A binder for this site had to handle greasy and charged groups side by side. The target, an ATP-dependent RNA helicase from Chromatiaceae (possibly a single domain of it), presented a largely helical surface where aliphatic side chains lay among arginines, whose charges are costly to bury without a partner.

Target sequence: MRDDSIFDSDPILSRLDPQTIQQRLGTLIRAYLHTRSRIIARVVVRHIDGLCCHPGFHASPEERCVYRRLSREWRVLAELA

Starting antibody Fv: VH: QVQLVQSGGGLVKPGGSLRLSCAASGFTFDFYLDSWIRQAPGKGLEWVSDIVGDESNTEYADFVKGRLTISRDNVKNSMYLHMNSLRVEDTAVYYCARQNIDSSVWGQGTLVTVSA VL: EIVMTQSPGTLSLSPGETATLSCRASQMVNNKYGAWYQQRRGQAPRLLIYGGSNRYTDTPDRFRGSGSGTDFILTISRLEPEDFAVYYCQYFSKNGWTFGQGTKLEIK

Modelled complex:
């Protein structure tokens, strides 16, 4: 049996509780607003994607939709292709 | 650019203890994992332990069996490997590394020799 | 537990030739978390390839990573004298690092 959640999960961020990733995300977003740094925007994208693939992230469909939308918006700010 | 500088190795008798240190300099906003990897003379690389940047999670290789403990001091931006009940087979060069998915930075290596 | 098995153990070639190094995982893995390291004599390992095929900073374009599933290949074209070293494949998971046993690339 293949474990797709482990197969796709970020091997570093998955070691954190989802709540800790969410707290870090808030701090990173505040740091972006202060600096407007593309480097920070890319880290924001990594944290959003890491949360969404996290095996312990048990979010409603509505919450997941919000995070997917945020990832798309932050990819624009980070100028990712 | 992050740099890692190691210290604390040396010669110790079986059953003895050592503390290895790894000091990081530089800054990153990304979340990272600090690791210890060892290499016995003439042998390959062997993972020992990991600790996440916020200290909330540690992992150890099975052979460690509680004898080696990883820790961090976030104020000093340093990590440590506390080595106890050392055996001759623990003789190796010990590397610290800081990494994420798309990068890794390694220290210069510290020799630990366990010999009667 | 994932085991990474490298072949060959030793590869003897001359400068200018092409080296092909293989790494096999004991089960299906996500290529995104695979890597290749170079270790020259007396030095710390250095990252060459991450994400299965992406060259790390300062990795020459003659180094190419490829493969998926269980089989991963490092190809080194136009071998230079400094390329004769030991190469490790590595897979990174939340349960730790898994290294292959190494392939020594030596001058013929």

Every structure and outcome here reflects a computed view of the interface, and none was measured in a laboratory. Numbering is sequential along each chain, and residues without a chain label belong to the target. Each candidate was built from, and compared with, the reference: the best design up to that point.

The first candidate combined heavy-chain F29D and light-chain N30S, which on this prediction would make binding much weaker. Heavy-chain Phe29 had rested against Leu28 and Ile40, while light-chain Asn30 had touched Phe7 and hydrogen-bonded to its backbone. The candidate could not be placed reliably. A carboxylate probably suited that hydrophobic patch poorly, though the shorter serine may also have cost a bond.

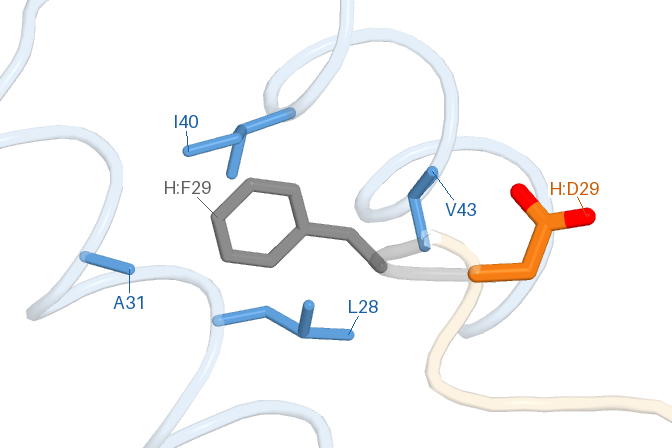
Heavy-chain F29D overlaid on the reference pose near Leu28 and Ile40, with the old side chain gray, the new one orange and target residues blue. Dashes in these pictures mark polar contacts in a single prediction; only those that persist from model to model count as bonds in the text.

Under heavy-chain N57S and light-chain G96I, the interface was predicted to weaken. Heavy-chain Asn57 had lain against Arg15, and light-chain Gly96 had only grazed it. No dependable pose emerged, so lost reach from the serine and crowding from the isoleucine both remained possible explanations.

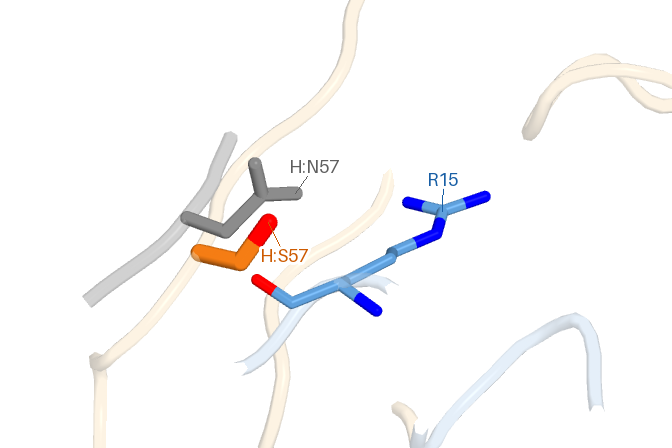
Heavy-chain N57S overlaid on the reference pose beside Arg15.

For heavy-chain D30E with light-chain F92Y, predicted affinity was far lower than the reference's. Heavy-chain Asp30 had contacted Val43 and formed a salt bridge with Arg46, and light-chain Phe92 had covered Pro11 and Ile12. The new binding mode was uncertain. Although both changes were conservative, a longer acid could have misaligned the bridge, or a hydroxyl could have been stranded against nonpolar surface.

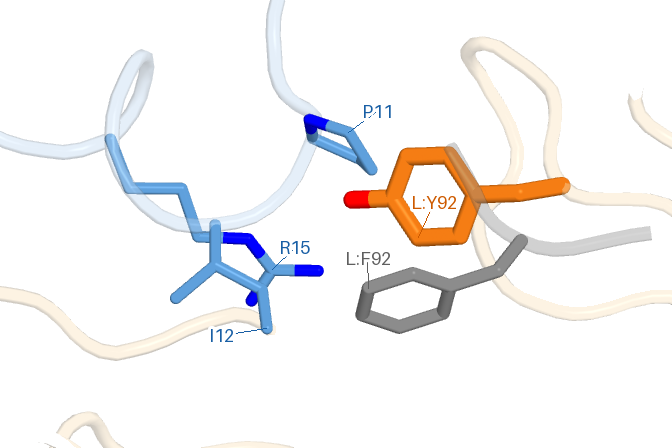
Light-chain F92Y overlaid on the reference pose near Pro11, Ile12 and Arg15.

Heavy-chain L33N with light-chain N30M was predicted to reduce affinity. Heavy-chain Leu33 had sat against Ile12 and Arg15, and asparagine offered them less hydrocarbon. Methionine, meanwhile, could not reproduce an amide's hydrogen bond to the Phe7 backbone. With no trustworthy pose, neither loss could be singled out.

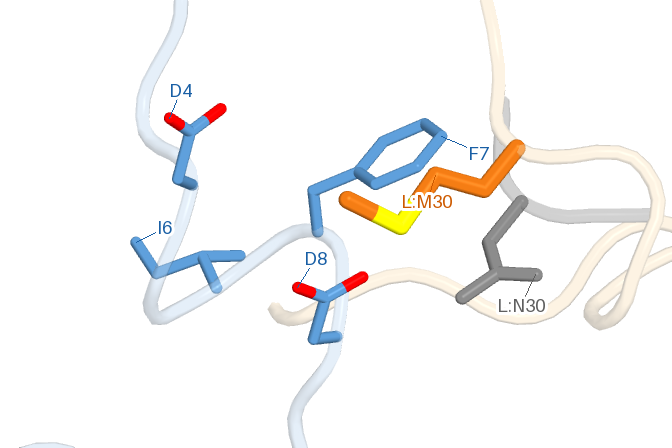
Light-chain N30M overlaid on the reference pose near Phe7 and Asp8.

The candidate carrying heavy-chain F31L and E55Y was modelled as a stronger binder than the reference. Heavy-chain Leu31 kept the phenylalanine's contacts with Ile12, Leu13, Leu16 and Arg24. Heavy-chain Glu55 had made no lasting contact, whereas the tyrosine reached Leu16, Thr20 and Arg24, plausibly adding useful buried surface. Heavy-chain Asn57 traded its packing against Arg15 for a bond to that residue's backbone, and light-chain Tyr33 lost its bonds to the Asp8 and Ser9 backbone. Both changes were carried into the new reference.

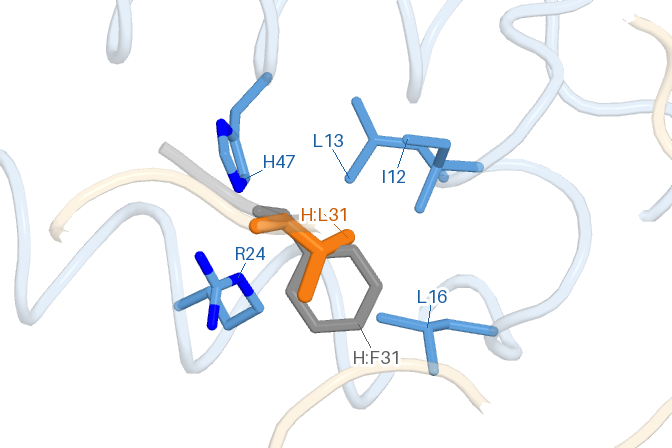
Heavy-chain F31L among Ile12, Leu13, Leu16 and Arg24.

Under heavy-chain D50Y and N57M, predicted binding was much worse. Both original residues had held Arg15, heavy-chain Asp50 through a salt bridge and heavy-chain Asn57 through the target's backbone. The candidate found no convincing placement, perhaps because the arginine now faced greasier groups with no countercharge.

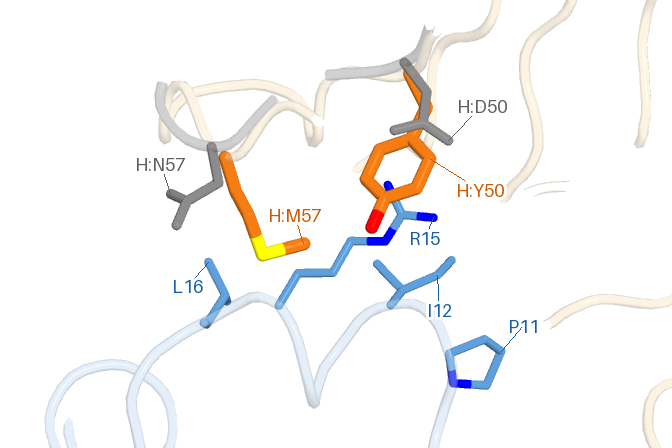
Heavy-chain N57M and D50Y overlaid on the reference pose near Ile12, Arg15 and Leu16.

On this prediction, heavy-chain L33Y with light-chain K94V would weaken binding greatly. The tyrosine retained the leucine's contacts with Ile12 and Arg15 and added a hydrogen bond to the Pro11 backbone. The valine touched Pro11, giving up the lysine's contact with Ser14 and its main-chain bond to Arg15. Light-chain Ser93 also lost its main-chain bond to Arg15, while heavy-chain Asn57 engaged that arginine more. These mixed gains and losses did not clearly explain so large a drop.

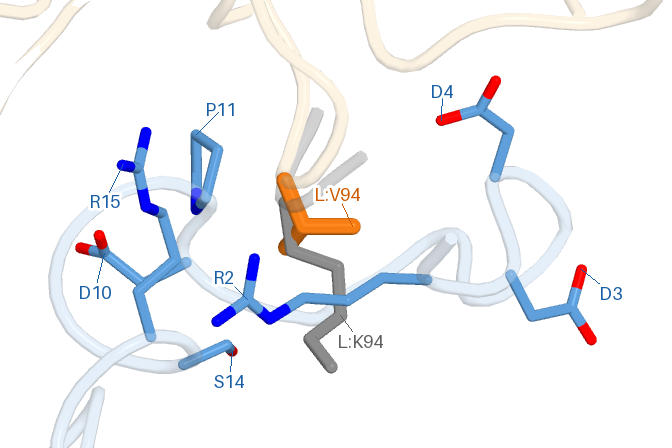
Light-chain K94V near Pro11, Ser14 and Arg15.

With heavy-chain L33Q and light-chain F92M, the interface was expected to be neither stronger nor weaker. The glutamine stayed against Ile12 and hydrogen-bonded to Arg15, where leucine had simply packed. The methionine covered Pro11 and Ile12 as phenylalanine had. Light-chain Ser93 and Lys94 lost their main-chain bonds to Arg15, but light-chain Tyr33 regained its bond to the Ser9 backbone. The exchanges apparently balanced, and the reference was kept.

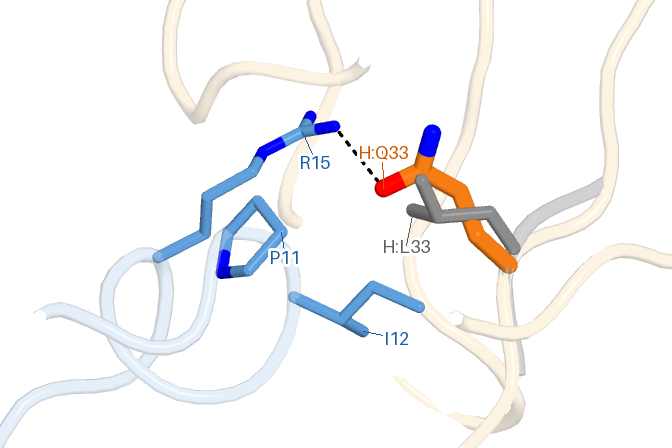
Heavy-chain L33Q beside Pro11, Ile12 and Arg15.

For heavy-chain L31F with light-chain S93H, computed affinity was lower. The restored phenylalanine touched Ile12 and Leu13 but missed Leu16 and Arg24, which leucine had reached. The histidine preserved the serine's main-chain bond to Arg15. At Arg46, a salt bridge from heavy-chain Asp102 appeared as a hydrogen bond from heavy-chain Asn100 vanished. The ring may have fitted less well with heavy-chain Tyr55 present, although the histidine could have contributed to the decline.

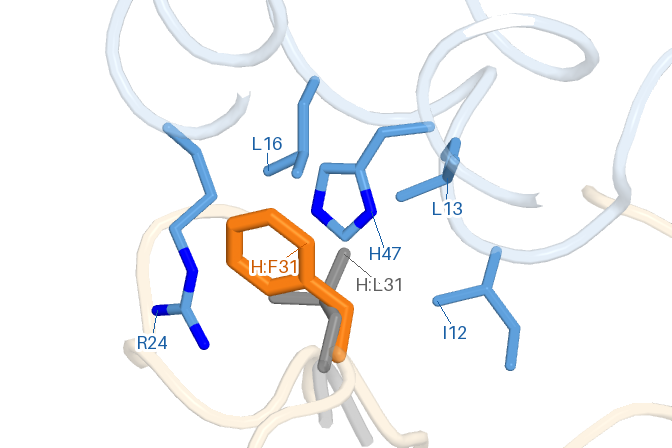
Heavy-chain L31F among Ile12, Leu13, Leu16 and Arg24.

Heavy-chain D50M with V52L was predicted to reduce affinity sharply. Methionine removed the acid that had paired with Arg15, and leucine added bulk where heavy-chain Val52 had already touched that arginine. The pose was unresolved, but an unpaired, crowded charge was a plausible cause.

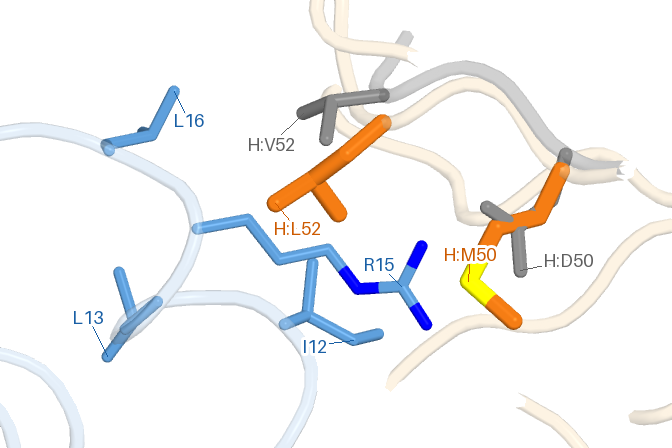
Heavy-chain V52L and D50M overlaid on the reference pose near Ile12, Arg15 and Leu16.

The light-chain F92L and K94S candidate was a stronger predicted binder than the reference. Leucine took over the ring's contacts with Pro11 and Ile12. Serine dropped the lysine's contact with Ser14 but kept the main-chain bond to Arg15, which needs no particular side chain. No new contact accounted for the gain, though a compact aliphatic group may have fitted better. This candidate became the reference.

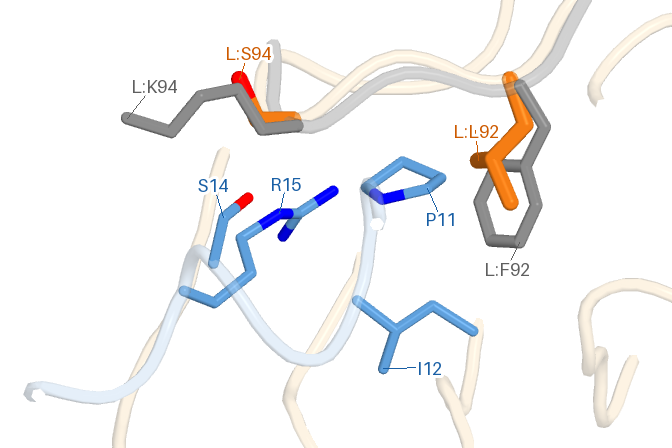
Light-chain K94S and F92L near Pro11, Ile12, Ser14 and Arg15.

Under heavy-chain L31M and D50W, modelled binding was far worse. The antibody adopted a different pose. The methionine lay against Thr27 and Leu28, away from the leucine's site among Ile12, Leu13, Leu16 and Arg24, and the tryptophan met Ile39 in place of the aspartate's bridge to Arg15. Losing that bridge may have helped dislodge the original arrangement.

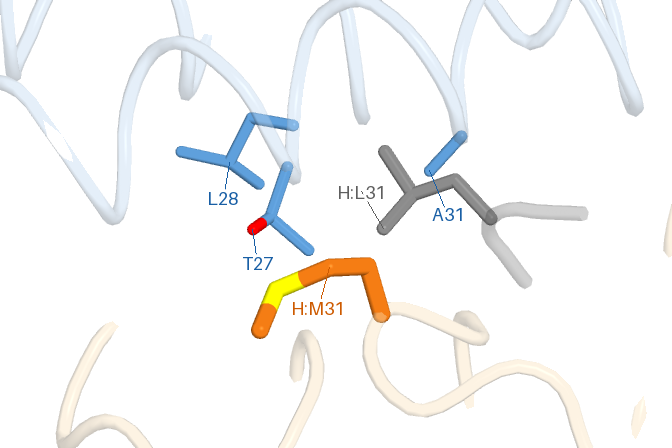
Heavy-chain L31M near Thr27, Leu28 and Ala31, with the old binder overlaid on the new pose.

Heavy-chain L33K with light-chain S93Y would, by the prediction, make binding much weaker. Lysine put a positive charge where leucine had touched Ile12 and Arg15, and tyrosine added a large ring where serine's main chain had bonded to Arg15. Repulsion or crowding was conceivable, but no reliable structure was available to distinguish them.

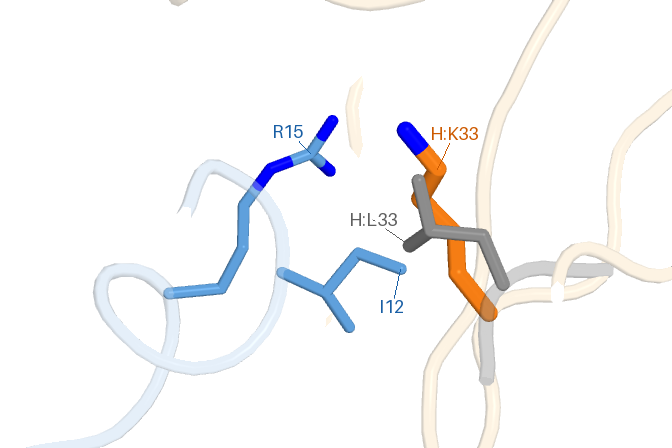
Heavy-chain L33K overlaid on the reference pose beside Ile12 and Arg15.

Under heavy-chain L33P and light-chain S94N, the computed interface became far weaker. Leucine had contacted Ile12 and Arg15, and the serine's main chain had bonded to Arg15. The candidate's placement was doubtful. Proline restricts the backbone and lacks an amide hydrogen, so it may have distorted its loop, while the asparagine's part was unknown.

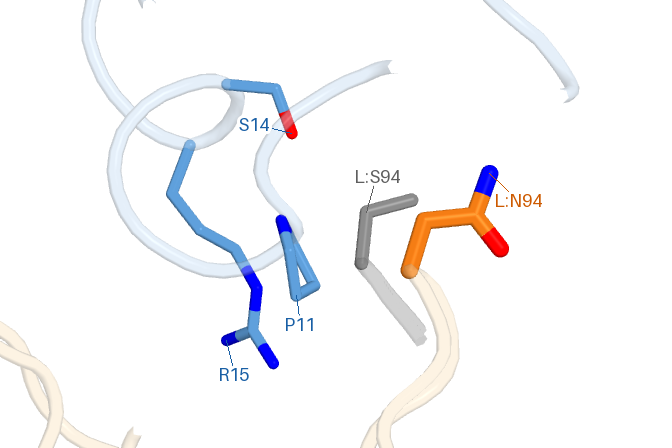
Light-chain S94N overlaid on the reference pose near Pro11, Ser14 and Arg15.

For heavy-chain L31V with light-chain S94K, predicted affinity was higher. Valine kept Ile12, Leu13 and Arg24 but gave up the leucine's contact with Leu16 and its main-chain bond to Arg46. Heavy-chain Val52 gained contact with Ile12. The returning lysine only brushed Pro11, Ser14 and Arg15, and the main-chain bonds to Arg15 from light-chain positions 93 and 94 were lost. The smaller valine may have allowed closer seating around Ile12, but the contacts did not settle the cause. Both changes were kept.

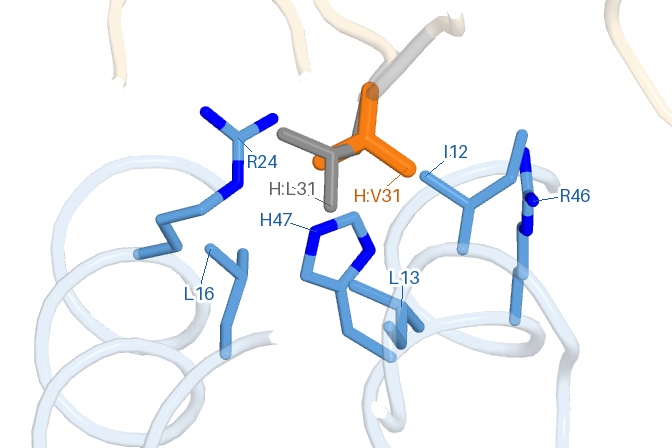
Heavy-chain L31V near Ile12, Leu13, Leu16 and Arg24.

That candidate was the best overall, with a confidently modelled interface and much stronger predicted binding than the start. Its net changes were heavy-chain F31V and E55Y and light-chain F92L.

Final design: VH: QVQLVQSGGGLVKPGGSLRLSCAASGFTFDVYLDSWIRQAPGKGLEWVSDIVGDYSNTEYADFVKGRLTISRDNVKNSMYLHMNSLRVEDTAVYYCARQNIDSSVWGQGTLVTVSA VL: EIVMTQSPGTLSLSPGETATLSCRASQMVNNKYGAWYQQRRGQAPRLLIYGGSNRYTDTPDRFRGSGSGTDFILTISRLEPEDFAVYYCQYLSKNGWTFGQGTKLEIK

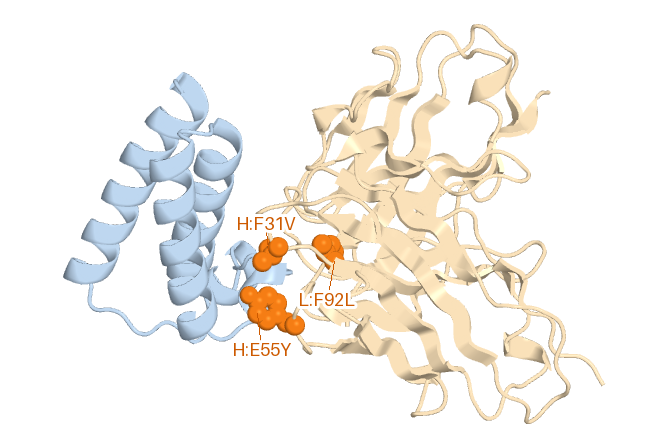
The final complex, with the target pale blue, the binder pale orange and side chains that differ from the start as orange spheres.

Since changes always came in pairs, preferences at single positions remained inferences. The predictions favored compact aliphatic side chains around Ile12: valine or leucine at heavy-chain 31, and leucine at light-chain 92. They also favored tyrosine at heavy-chain 55, which finally lay against Leu16 and Thr20 and hydrogen-bonded to Arg24. The best design retained heavy-chain Phe29 against Leu28 and Ile40, heavy-chain Asp30 and Asp50 paired with Arg46 and Arg15 respectively, and asparagines at heavy-chain 57 and light-chain 30 bonded to the target's backbone. Heavy-chain 33 suited leucine and tolerated glutamine, while light-chain 94 accommodated lysine or serine.

The predictions argued against trading heavy-chain Asp50 for a large uncharged residue, placing an acid at heavy-chain 29, or putting asparagine, tyrosine, lysine or proline at heavy-chain 33. Overall, they favored close-fitting hydrocarbon on the target's nonpolar patches, with aspartates kept opposite Arg15 and Arg46.